Client: The target is a DUF6968 domain-containing protein from Lentzea.

Target sequence: MDLGVVVAERQIEGKAPDGSSFEVVIRFGAPRPDPLSDNGDWECPHQIGDDEVAAAYGVDSLQALLLSVYAVRIKLAESGATLDWLGMPELGLTVAPALS

Starting minibinder: SIKLTDQQLASFGQQSFYFILEEGTKVNLKEEAGRKYIYSLFEKGLEQIIDYAKTPQAAKRQIRLLHRNVQSNLGLEKDKDFSAVYELLLARLN

The two are predicted to dock like this:
């Protein structure tokens, strides 16, 4: 899957469970129409470091974007690493799940 | 039976995706037991969407979104058994 035009990114620092330090850049591609949708659904690609590009999908561009941010938040939270952004444990990826 | 508006159904589909993603990142998807657990959560989510939808069209949209969201974010794009769950439930709407 192609990340496309990168519209947002953030560098996050971390310490793996084994104690090693690392940096990871999270990237979001521009929300775009899903070419496989018959209903006008949208996709928002994202990439965590060098992982395979993934996407979230929604009924419009905003839903796809916010679901994509949330997916990255969950993946980082479940990584087992201690993560920070600019020295802060809050990574700034909080989104409301209820979208209109 | 309880029927949801299209907007409520979309919100329900979002919540199903969040739950399945959280559970899927906690289990070992390289193991059959982990995959079967995720298939069961996914099947349940699809069944609930079908039950709550006012129309087959609304159900079809939301089950497709749940299928794509889960497969993309848990690396199940090539998992034929995962996609077979979706196809079975989709067939009930045709």
């Amino acid at each position: 899957m192609d990340l496309g035009v990168v519209v947002a990114e953030r560098q996050i620092e971390g310490k793996a469970p084994d104690g090693s330090s690392f940096e990871v850049v999270i990237r979001f591609g521009a929300p775009r129409p899903d070419p496989l949708s018959d209903n006008g659904d949208w996709e928002c690609p994202h990439q965590i470091g060098d992982d395979e590009v993934a996407a979230a999908y929604g009924v419009d561009s905003l839903q796809a974007l916010l679901l994509s941010v949330y997916a990255v938040r969950i993946k980082l939270a479940e990584s087992g690493a201690t993560l920070d952004w600019l020295g802060m444990p809050e990574l700034g990826l909080t989104v409301a799940p209820a979208l209109s | 039976s309880i029927k949801l508006t299209d907007q409520q159904l979309a919100s329900f589909g979002q919540q199903s995706f969040y739950f399945i993603l959280e559970e899927g990142t906690k289990v070992n998807l390289k193991e059959e037991a982990g995959r079967k657990y995720i298939y069961s959560l996914f099947e349940k989510g699809l069944e609930q969407i079908i039950d709550y939808a006012k129309t087959p069209q609304a159900a079809k949209r939301q089950i497709r979104l749940l299928h794509r969201n889960v497969q993309s974010n848990l690396g199940l794009e090539k998992d034929k058994d995962f996609s077979a769950v979706y196809e079975l439930l989709l067939a009930r709407l045709n």

Consultant: All structures and binding effects here are computed predictions, not laboratory measurements.

Client: With the starting binder as the template, what does Leu21Gln do?

Consultant: It is predicted to weaken binding. Leu21, on the binder's first helix, rests against the target's Ala71 and Ile74. Glutamine reaches both and adds a hydrogen bond to the Ala71 backbone, but that probably does not repay the cost of placing a polar amide on a nonpolar patch.

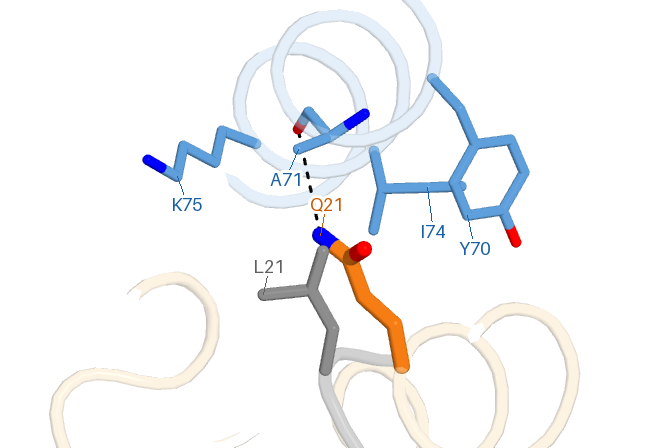
Leu21Gln, with the old side chain in gray, the new one in orange, and target residues Tyr70, Ala71, Ile74 and Lys75 in blue. Dashes in these pictures mark polar contacts in a single prediction; the text follows the consensus of the predictions, so the two can differ.

Client: What about Ser72Phe, on the third helix?

Consultant: This replacement is also predicted to weaken binding. Serine hydrogen-bonds to the backbone of target Ala55, whereas phenylalanine leans on target Tyr57 instead. The small hydroxyl's bond seems worth more than the ring's contact.

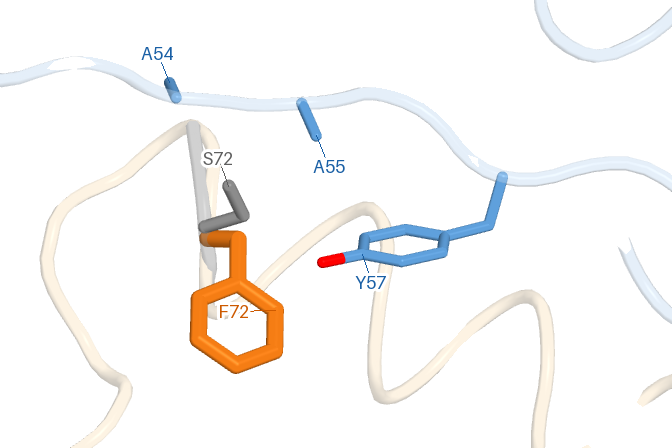
Ser72Phe beside target Ala54, Ala55 and Tyr57.

Client: How does Asn69Trp fare?

Consultant: It is predicted to weaken binding greatly. Asn69, on the third helix, lies against target Tyr57 and hydrogen-bonds to its backbone. The variant cannot be placed reliably on the target, so its contacts are unknown; tryptophan may simply be too bulky here.

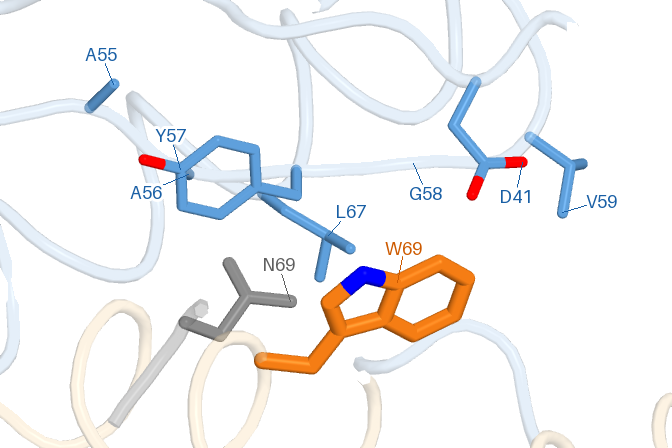
Asn69Trp with target residues including Ala56, Tyr57 and Gly58.

Client: And Lys26Tyr, on the first helix?

Consultant: Predicted binding is essentially unchanged, so the template keeps lysine. Lys26 touches target Glu78, which tyrosine only grazes. Despite the opposite charges, the original pairing appears to contribute little.

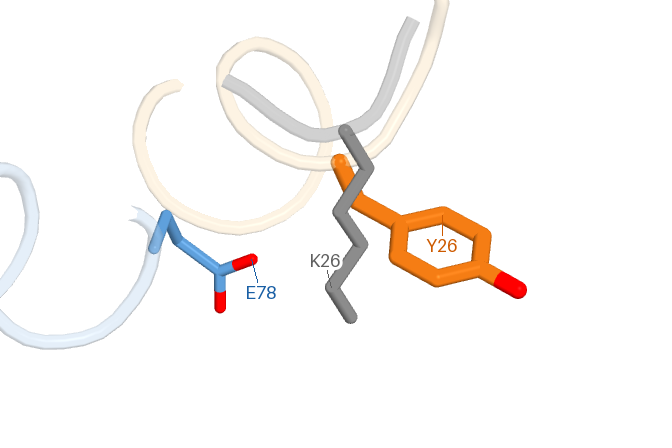
Lys26Tyr near target Glu78.

Client: What happens with Arg64Thr?

Consultant: Binding is expected to stay about the same, and the template stands. Arg64, on the third helix, forms salt bridges with target Asp34 and Asp41, hydrogen-bonds to the Leu36 backbone and touches Ser37. Threonine holds none of these contacts. Perhaps arginine's bonds only just offset the cost of shedding water and immobilizing a long side chain.

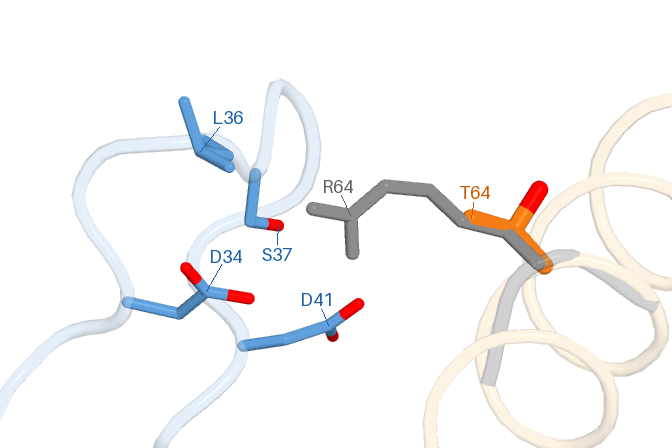
Arg64Thr with target Asp34, Leu36, Ser37 and Asp41.

Client: And Leu65Thr, next door?

Consultant: That variant is predicted to weaken binding severely. Leu65 nestles against target Asp41, Tyr57 and Gly58. No trustworthy arrangement emerges for threonine, so it is only an inference that this shorter, more polar residue leaves the site underfilled.

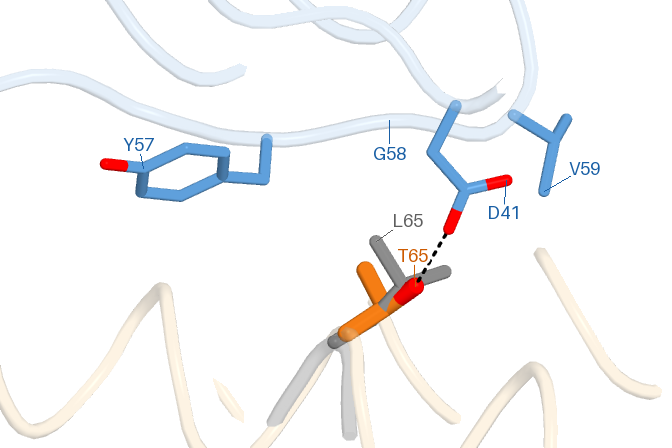
Leu65Thr among target Asp41, Tyr57, Gly58 and Val59.

Client: What does Arg61Asp do?

Consultant: Reversing this charge on the third helix is predicted to weaken binding. Arg61 makes a salt bridge with target Asp41, hydrogen-bonds to the Asn39 backbone and lies along Asn39 and Val59. Aspartate has no lasting contact and may be repelled by Asp41.

Elsewhere, binder Gln14 and Glu22 lose their hydrogen bonds to target Gln63 and Tyr70, and binder Arg64 loses its bridge to Asp34. New contacts from binder Tyr18, Arg64 and Ser72 apparently fail to compensate.

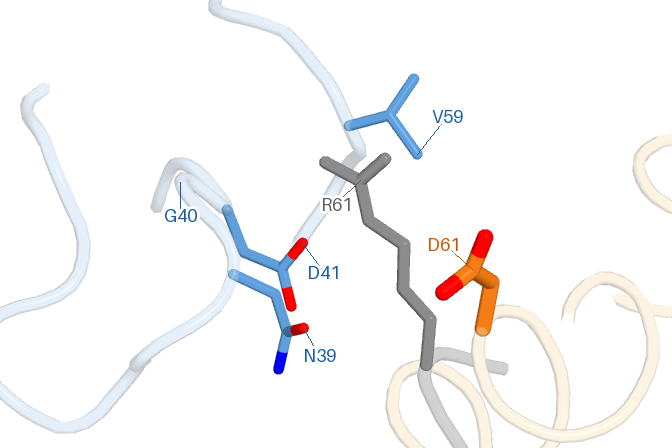
Arg61Asp beside target Asn39, Gly40, Asp41 and Val59.

Client: How about Gln7Phe?

Consultant: It makes no appreciable difference to predicted binding and is not carried forward. Neither side chain engages the target steadily from this early part of the first helix, which may be why.

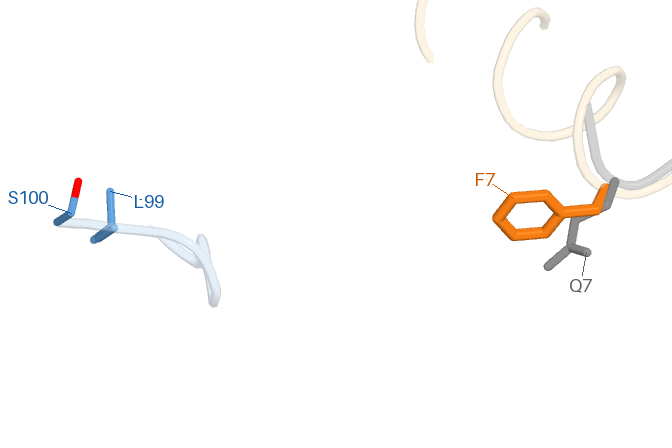
Gln7Phe shown with target Leu99 and Ser100.

Client: What is the outcome for Arg64Phe?

Consultant: It is predicted to strengthen binding, and this variant becomes the template. Phenylalanine gives up arginine's salt bridges and hydrogen bond and settles against Leu36 and Ser37 in a target loop. Meanwhile, binder Arg68 gains a salt bridge with target Glu43 and loses its hydrogen bond to Tyr57. Since threonine changes little, the benefit probably comes from the ring covering the loop, or the accompanying change at Arg68, rather than from merely removing arginine.

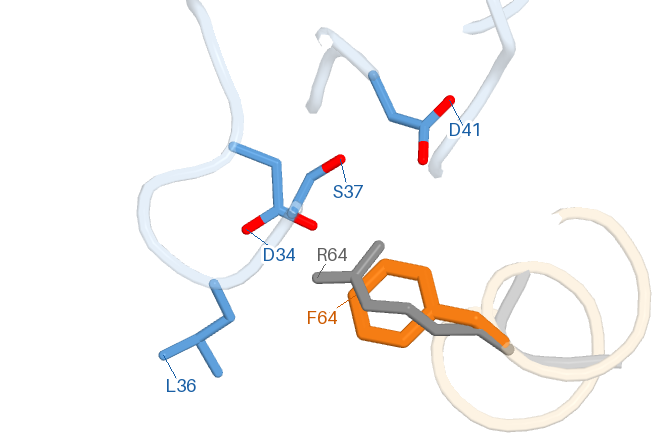
Arg64Phe with target Asp34, Leu36, Ser37 and Asp41.

Client: And Ser11Leu, on the first helix?

Consultant: Leucine is predicted to strengthen binding, so it joins Phe64 in the template. Neither serine nor leucine makes a persistent contact with the target, so the contacts do not explain the gain.

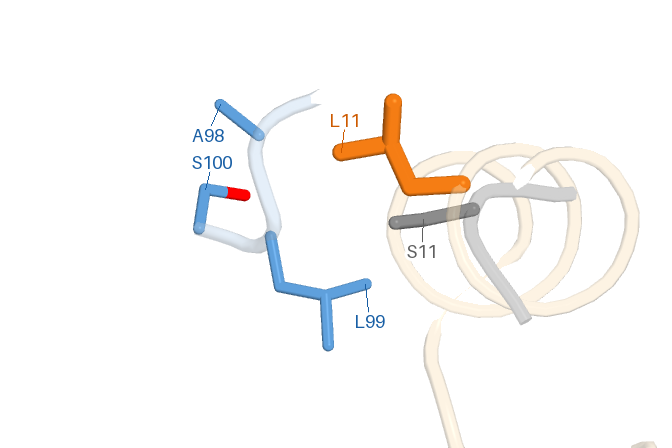
Ser11Leu shown with target Ala98, Leu99 and Ser100.

Client: What does Arg61Gln do to this template?

Consultant: It is predicted to weaken binding sharply. Here arginine hydrogen-bonds to the backbones of target Asn39 and Val59 and pairs its charge with Asp41. Glutamine still touches Asn39 and hydrogen-bonds to Asp41, but the salt bridge and backbone bonds disappear. Together with the aspartate variant, this suggests the site needs arginine's reach and positive charge.

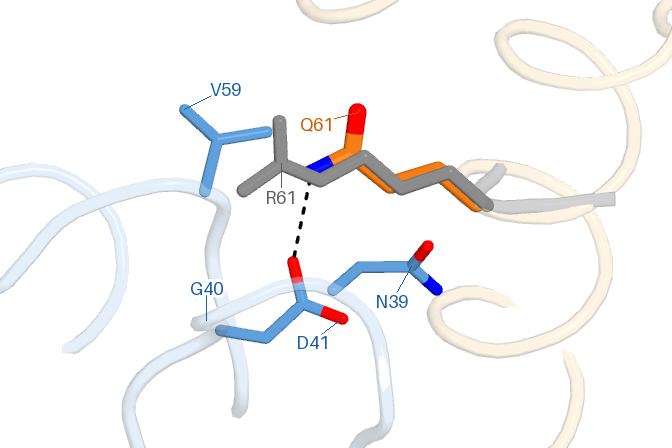
Arg61Gln beside target Asn39, Gly40, Asp41 and Val59.

Client: How does Leu65Lys compare?

Consultant: This replacement is predicted to weaken binding by a wide margin. Lysine keeps leucine's target neighbors, adds Val59 and forms a salt bridge with Asp41, while binder Arg68 regains its hydrogen bond to Tyr57. The longer contact list is misleading: burying a charge where leucine sits plausibly costs more than the bridge returns.

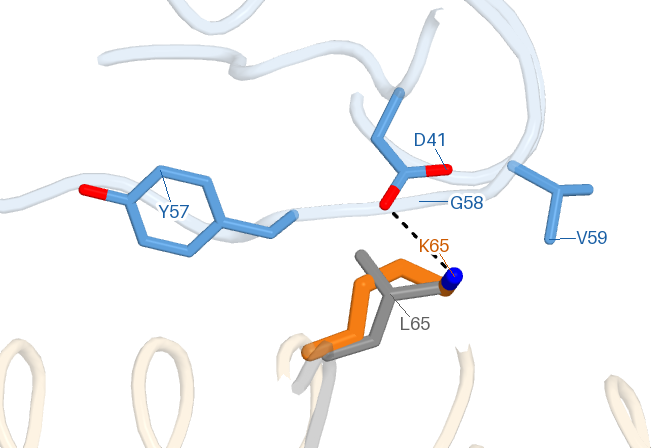
Leu65Lys among target Asp41, Tyr57, Gly58 and Val59.

Client: And Leu65Pro?

Consultant: Proline, too, is predicted to weaken binding greatly. It only brushes target Asp41 and Tyr57 and loses Gly58, although the bond from binder Arg68 to Tyr57 returns again. Proline likely leaves a gap and, lacking a backbone amide hydrogen, may also disturb the third helix.

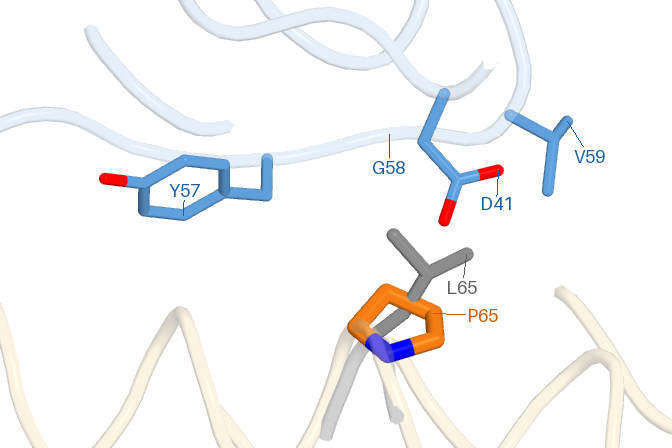
Leu65Pro with target Asp41, Tyr57, Gly58 and Val59.

Client: Back on the first helix, what about Tyr18Trp?

Consultant: Predicted binding holds roughly level, and the template stays as it is. Both side chains lie against target Leu67 and Tyr70, so the larger ring system seems to find nothing extra.

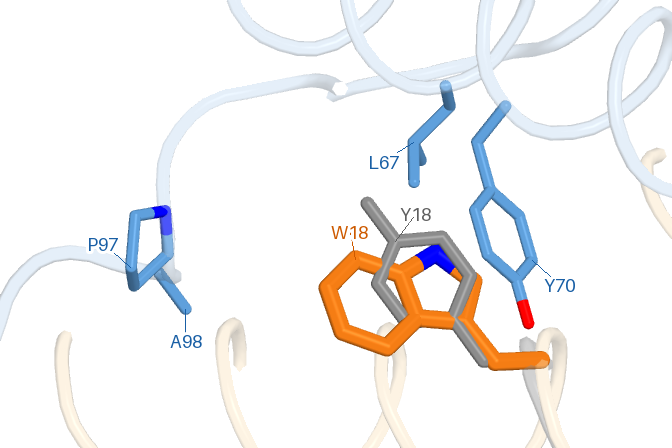
Tyr18Trp near target Leu67, Tyr70, Pro97 and Ala98.

Client: What about Tyr18Met?

Consultant: This one is predicted to strengthen binding and enters the template. Methionine retains the contacts with target Leu67 and Tyr70 and also reaches Pro97. Its backbone hydrogen-bonds to Tyr70, and binder Glu22 now rests against that tyrosine too. A flexible nonpolar chain may follow this surface more closely than either rigid aromatic group.

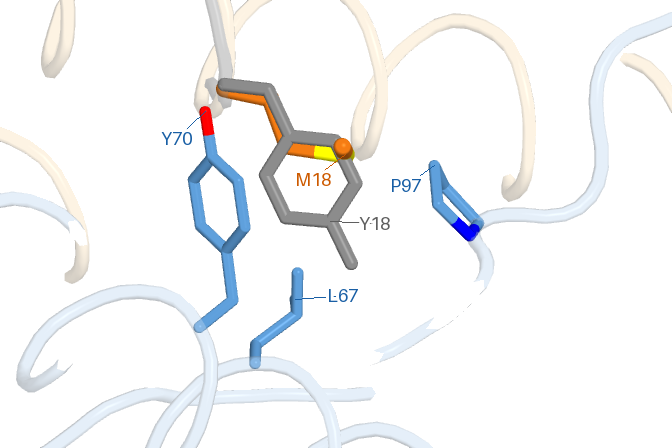
Tyr18Met near target Leu67, Tyr70 and Pro97.

Client: What does Leu21Val do?

Consultant: Valine is predicted to weaken binding. In this template, Leu21 spans target Tyr70, Ala71 and Ile74, while the shorter valine scarcely reaches Ile74. Binder Glu22 also loses its hydrogen bond to Tyr70 and its contacts with Tyr70 and Ile74. Taken with the glutamine variant, this implies that both length and nonpolar character matter here.

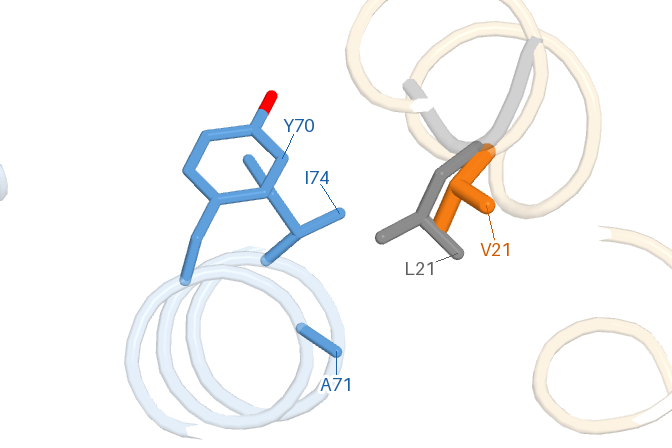
Leu21Val beside target Tyr70, Ala71 and Ile74.

Client: Which design comes out best overall?

Consultant: The one carrying Ser11Leu, Tyr18Met and Arg64Phe, which together are predicted to strengthen binding greatly over the start.

Final sequence: SIKLTDQQLALFGQQSFMFILEEGTKVNLKEEAGRKYIYSLFEKGLEQIIDYAKTPQAAKRQIFLLHRNVQSNLGLEKDKDFSAVYELLLARLN

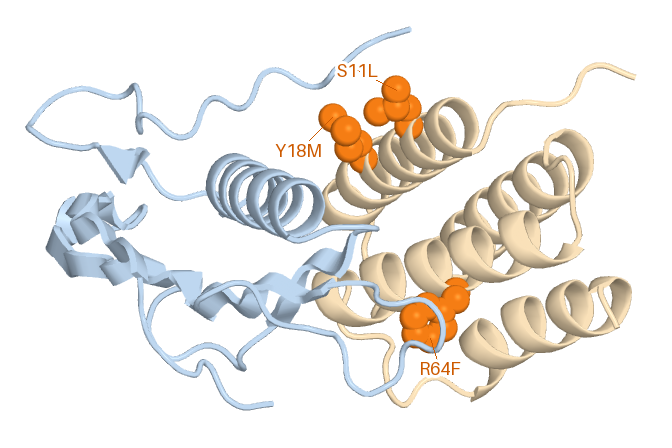
The final complex, with the target in pale blue, the binder in pale orange and the side chains that differ from the start as orange spheres.

Client: So what does this target want from a binder?

Consultant: The predictions favor an interface built on two binder helices. On the first, they favor flexible, nonpolar Met18 and full-length Leu21 against the target's Leu67, Tyr70, Ala71 and Ile74, flanked by hydrogen bonds from binder Gln14 and Glu22. Binder Leu11 is preferred for unclear reasons, while positions 7 and 26 tolerate the aromatic replacements tried.

On the third helix, they favor Arg61 paired with target Asp41, an aromatic ring at 64 over target Leu36 and Ser37, and leucine at 65 against target Tyr57 and Gly58. Small polar residues, Asn69 and Ser72, suit the target's backbone, and binder Arg68 bridges to its Asp34 and Glu43.

They disfavor a polar or shorter side chain at 21, losing arginine at 61, threonine, lysine or proline at 65, and bulky rings at 69 or 72. An added hydrogen bond or salt bridge appears to be a poor trade for a well-fitted leucine.